A largely helical surface, with aliphatic side chains lying beside an aspartate, a glutamine and a histidine, poses a mixed problem: a binder must cover nonpolar atoms without leaving polar ones stranded. Here that surface belongs to a helix-turn-helix domain-containing protein from Sphingomonadales, and the binder is a nanobody. All structures and binding effects described here are computed, and none is measured.

Target sequence: MAQTATNQGLKEMQRKTLKVKEVAQALGISRTTIYKLISQGELQRIKLGASTLIAAESVDALLQRHAV

Starting nanobody: DVQLVESGGGLVQAGGSLGLSCAASGTTLRPLAAGWYRQAPGKQREMVATSFIFGSIKYADSAKGRFTISRDNAKNTVYLQMNSLKPEDTAVYYCNYLYNLGGLNLEGYWGQGTQVTVSS

Numbering is sequential along each chain, not by an antibody scheme, and mutations are always in the binder. Initially, binder L32 in CDR1 meets target L63, while CDR2 covers target L18, A26, V59, D60, L63 and Q64. CDR3 reaches target L27, G28, I29, T33, L63 and H66.

The first variant pairs I to V at position 53 with S to I at position 56, and it underperforms the starting design in silico. Binder I53 only grazes target A26 and L63, while binder S56 hydrogen bonds to target D60. The variant cannot be placed reliably. Losing the hydroxyl is a plausible cause, but the two effects are not separated.

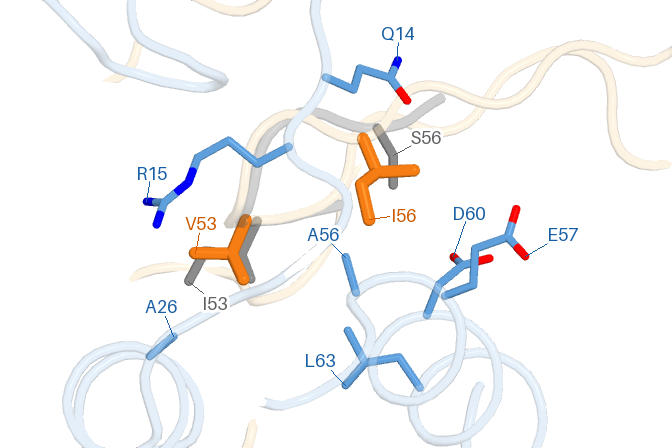
I to V at position 53 and S to I at position 56 near target A26, D60 and L63, with old side chains gray, new ones orange and target residues blue. In every panel, a dashed line is a polar contact in that particular model; some don't hold up in repeat predictions, and the text doesn't count them.

F to L at position 54 is predicted to be beneficial and is carried forward. The ring rests against target L18, A26 and V59; leucine keeps L18 and V59 and exchanges A26 for A56. The pose shifts, and binder N100 gains a hydrogen bond to the backbone of target G28. The smaller hydrophobe may let the whole nanobody settle more favorably.

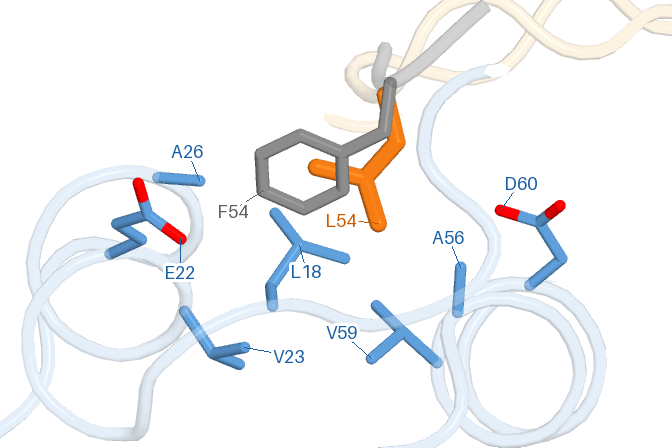
F to L at position 54 among target L18, A26, A56 and V59.

With L to N at position 106, predicted binding is sharply reduced relative to the best design so far. Leucine lies against target H66, whereas the asparagine variant has no dependable pose. A polar amide, costly to strip of water, may make a poor cover for the histidine ring.

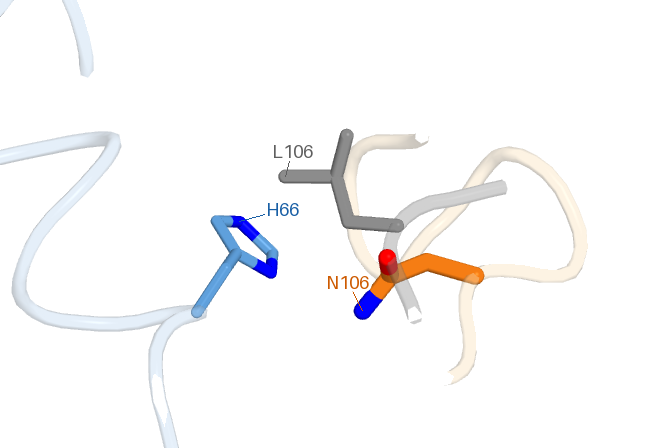
L to N at position 106 beside target H66.

I to Y at position 53 is predicted to be strongly deleterious. Isoleucine makes only glancing contact with target A26 and L63, and tyrosine leaves the binding mode uncertain. Light contact need not mean there is room for a ring.

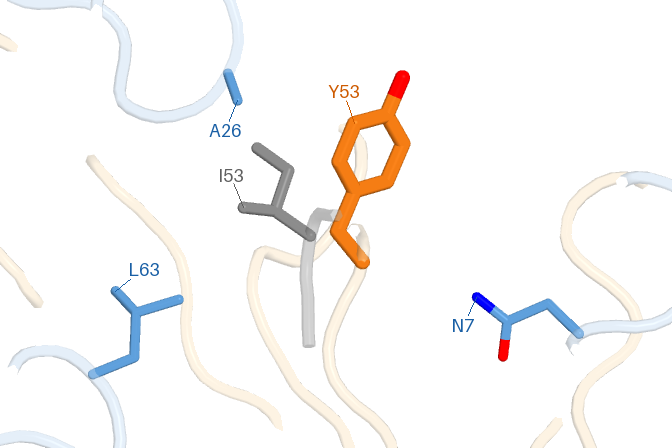
I to Y at position 53 near target N7, A26 and L63.

L to P at position 54 underperforms by a wide margin in silico. Leucine's packing against target L18, A56 and V59 gives way to an ill-defined complex. Proline has less reach and restricts the backbone, either of which could disturb CDR2.

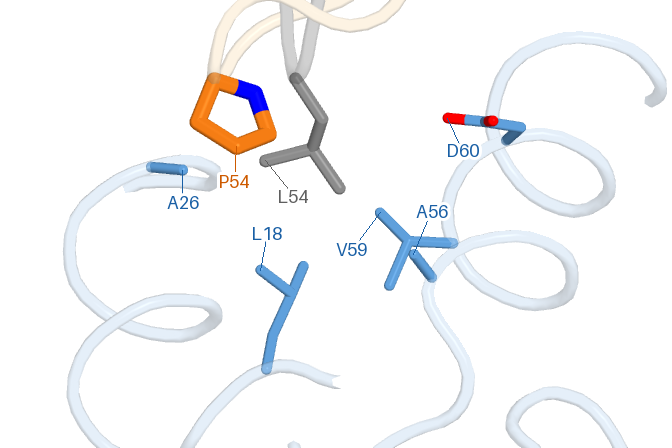
L to P at position 54 facing target L18, A56 and V59.

For L to S at position 54, predicted binding is greatly reduced. No convincing arrangement emerges, plausibly because a small hydroxyl side chain cannot replace leucine's nonpolar bulk against target L18, A56 and V59.

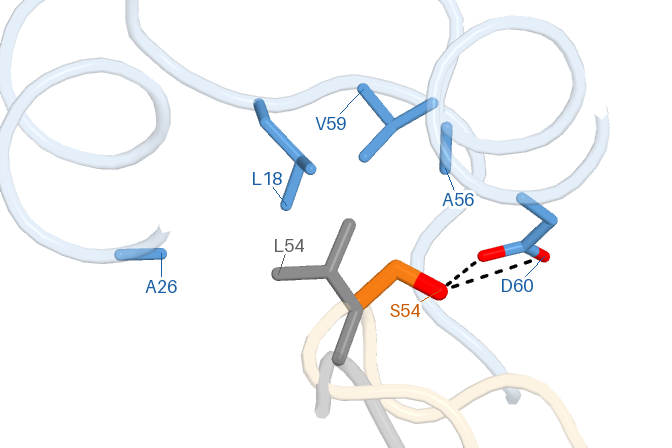
L to S at position 54 with target L18, A56 and V59.

Together, L to V at position 104 and L to Y at position 106 are predicted to be deleterious. Binder L104 covers target I29, T33 and L37, but valine merely brushes the first two. Tyrosine at 106 retains the contact with target H66. Lost reach at 104 is the visible difference, although either mutation could be responsible.

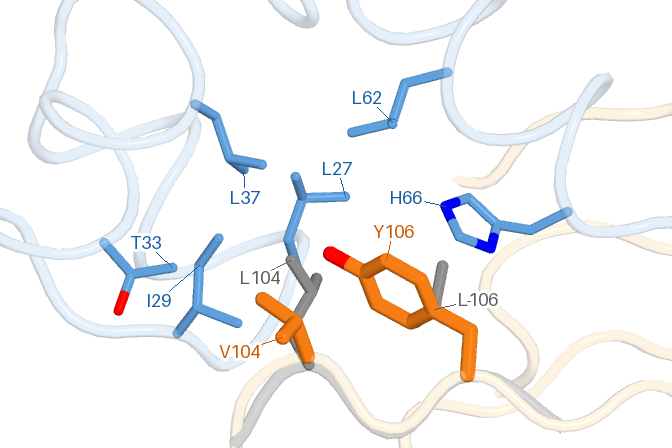
L to V at position 104 and L to Y at position 106 near target I29, T33, L37 and H66.

L to I at position 32 heavily underperforms the best design so far in silico. Leucine bridges target L27 and L63, and its isomer yields no trustworthy pose. Since size and hydrophobicity hardly change, branching closer to the backbone is the likely difficulty.

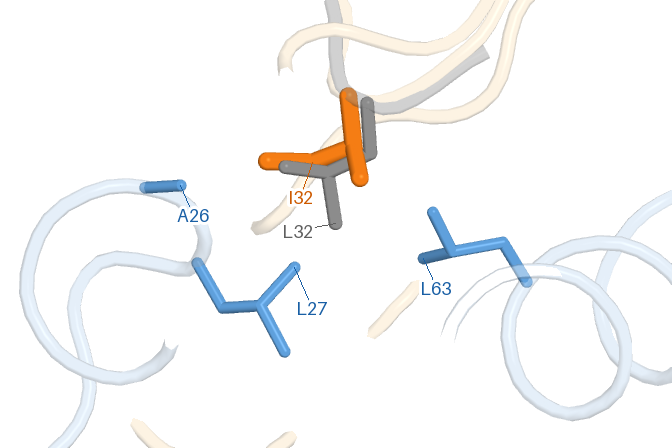
L to I at position 32 alongside target A26, L27 and L63.

When I to V at position 53 accompanies L to F at position 54, predicted binding is reduced. Valine skims target A26 and L63 as isoleucine does. The restored ring keeps target L18 and V59, loses A56 and picks up E22, V23 and A26. Broader contact brings no net advantage, consistent with the earlier preference for leucine, though valine's share is unknown.

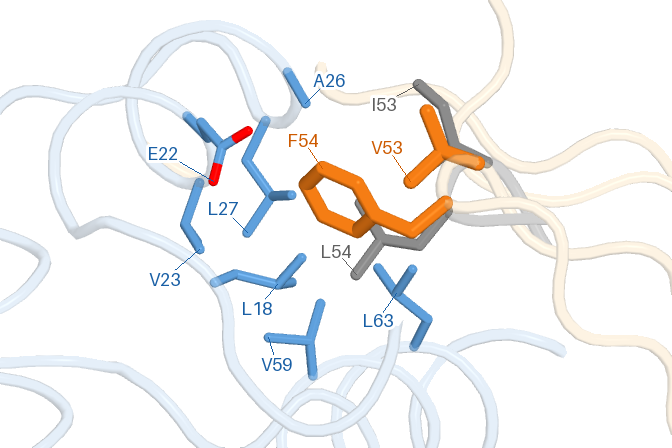
I to V at position 53 and L to F at position 54 among target L18, E22, V23, A26 and V59.

L to W at position 54 is predicted to be highly deleterious. Where leucine fits against target L18, A56 and V59, tryptophan gives no clear placement. Alongside the other substitutions here, this suggests a patch that needs nonpolar bulk but has limited room.

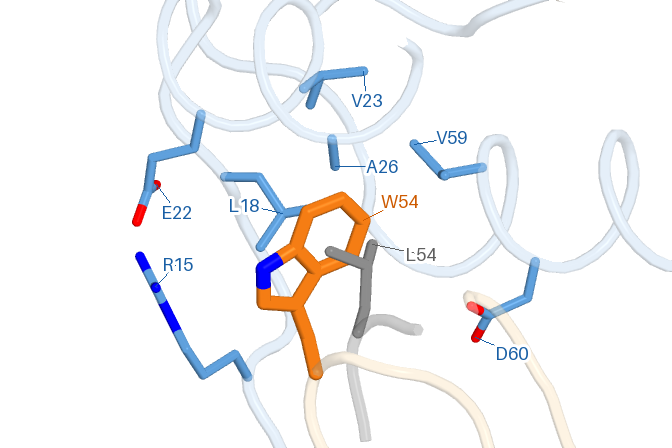
L to W at position 54 near target L18, V23, A26 and V59.

L to F at position 98 leaves predicted binding much reduced. Leucine sits against target L63 and H66, and the variant's pose is unreliable. A rigid ring may be too large to lie against this stretch of helix.

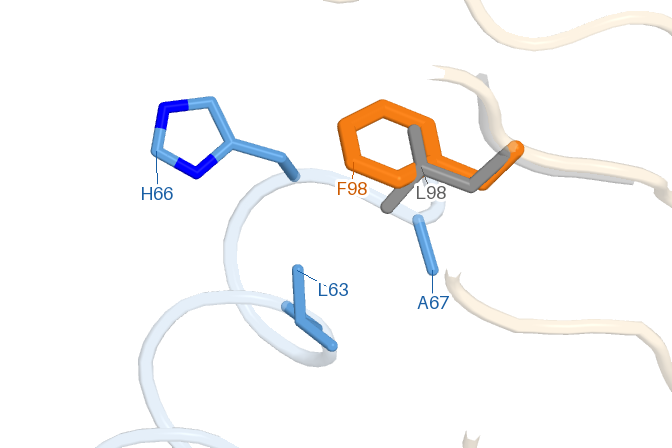
L to F at position 98, overlaid on the earlier design's pose, with target L63, H66 and A67.

F to L at position 52 is predicted to be roughly neutral, and phenylalanine stays. The ring contacts target D60, L63 and Q64, while leucine keeps D60 and Q64. Reaching L63 from this position therefore appears dispensable.

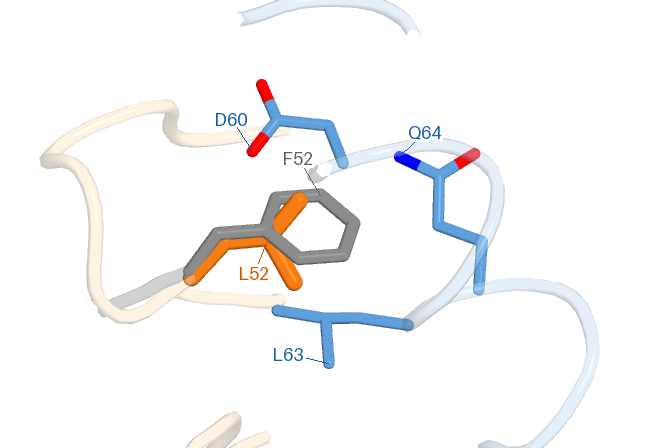
F to L at position 52 beside target D60, L63 and Q64.

L to Y at position 104 far outperforms the best design so far in silico and is kept, joining binder L54. Both side chains touch target I29, T33 and L37, so the contact partners alone do not explain the gain. A broad ring may cover them more fully, which would also fit valine's weak contact.

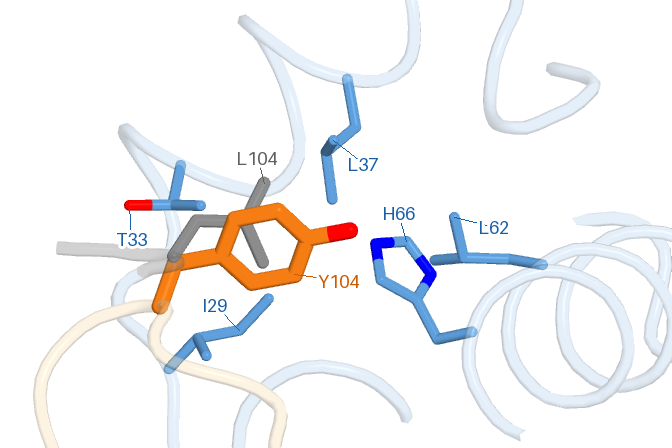
L to Y at position 104 among target I29, T33, L37 and H66.

With F to R at position 52, predicted binding is steeply reduced. Arginine preserves contact with target D60, L63 and Q64 and adds a salt bridge to D60, while binder I53 and L54 gain packing against target A26. However, binder Y37 loses its hydrogen bond to target Q64. That loss and the cost of desolvating a charge may outweigh the additions.

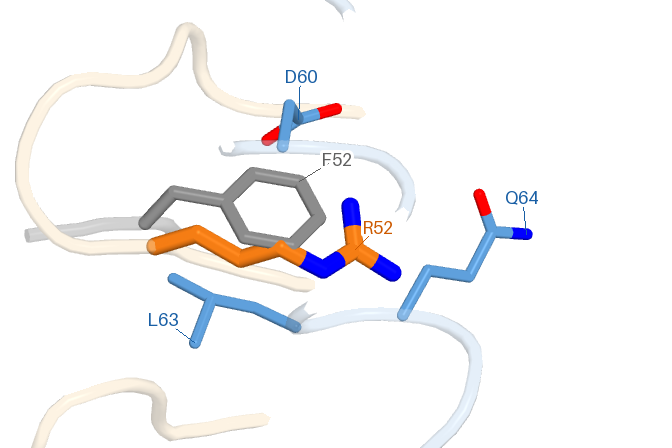
F to R at position 52 facing target D60, L63 and Q64.

N to V at position 96 leaves predicted binding essentially unchanged and is not adopted. Either side chain scarcely reaches target A67. Binder Y37 gains contact with target V68, without evident benefit.

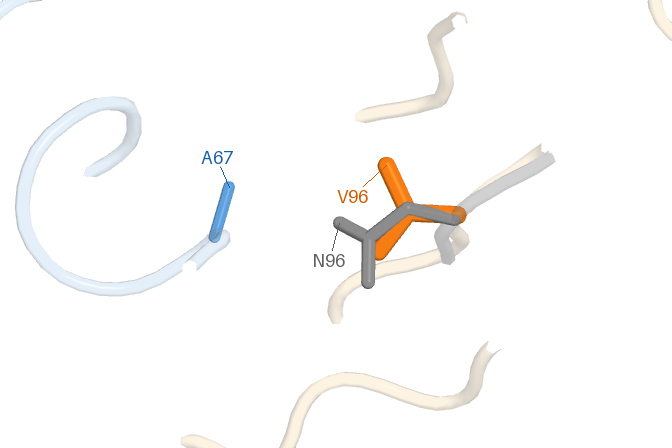
N to V at position 96 near target A67.

Combining L to M at position 106 with G to P at position 108 improves predicted binding, and both are kept. Methionine maintains the contact with target H66, and proline rests on target A67, where glycine has no consistent partner. Elsewhere, binder Y37 meets target V68, binder Y104 reaches target H66, and binder N96 hydrogen bonds to the backbone of target A67. Proline may stiffen CDR3 while adding surface, but neither mutation can be credited alone.

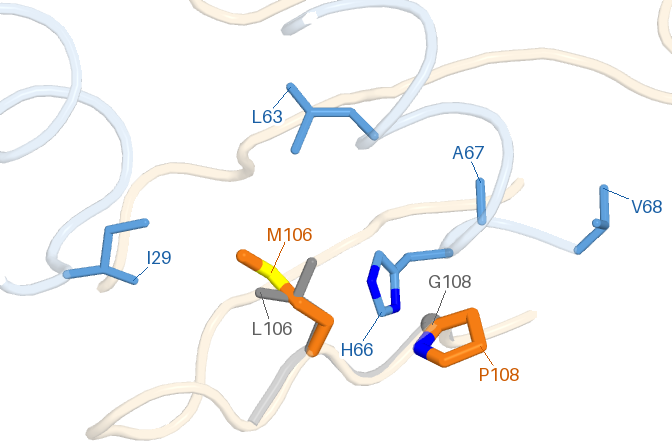
L to M at position 106 and G to P at position 108 near target H66, A67 and V68.

This variant is the overall best, carrying L54, Y104, M106 and P108. It greatly outperforms the starting nanobody in silico, and its interface is modelled with confidence.

Final nanobody: DVQLVESGGGLVQAGGSLGLSCAASGTTLRPLAAGWYRQAPGKQREMVATSFILGSIKYADSAKGRFTISRDNAKNTVYLQMNSLKPEDTAVYYCNYLYNLGGYNMEPYWGQGTQVTVSS

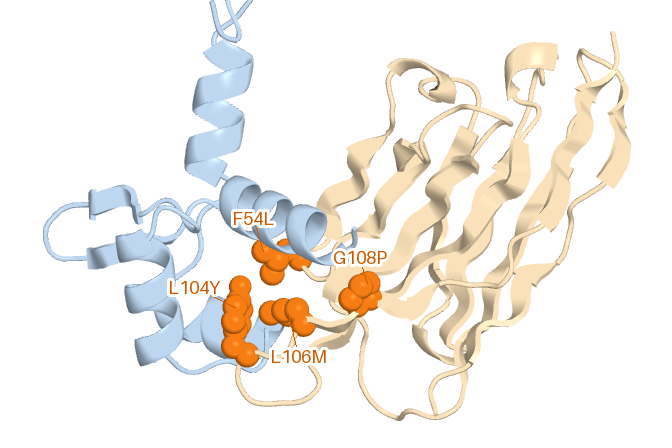
The whole final complex, with the target pale blue, the binder pale orange and side chains that differ from the start as orange spheres.

The predictions favor closely fitted nonpolar side chains: leucine at binder position 54 against target L18 and V59, at 32 against target L27 and L63, and at 98 against target L63 and H66. At binder position 104 they favor tyrosine, which in the final model covers target I29, T33, L37 and H66 and hydrogen bonds to H66. Position 52 accepts phenylalanine or leucine, and methionine at 106 with proline at 108 suits target H66 and A67 as a pair.

Modelled hydrogen bonds accompany this packing and seem worth preserving, though most are not tested individually. Binder S56 pairs with target D60, binder Y37 and T50 with target Q64, binder N100 with the backbone of target L27 and G28, and binder N96 with that of target A67. The predictions disfavor aromatic rings, proline or serine at binder position 54, isoleucine at 32, tyrosine at 53, phenylalanine at 98, asparagine at 106, and arginine at 52 despite its salt bridge.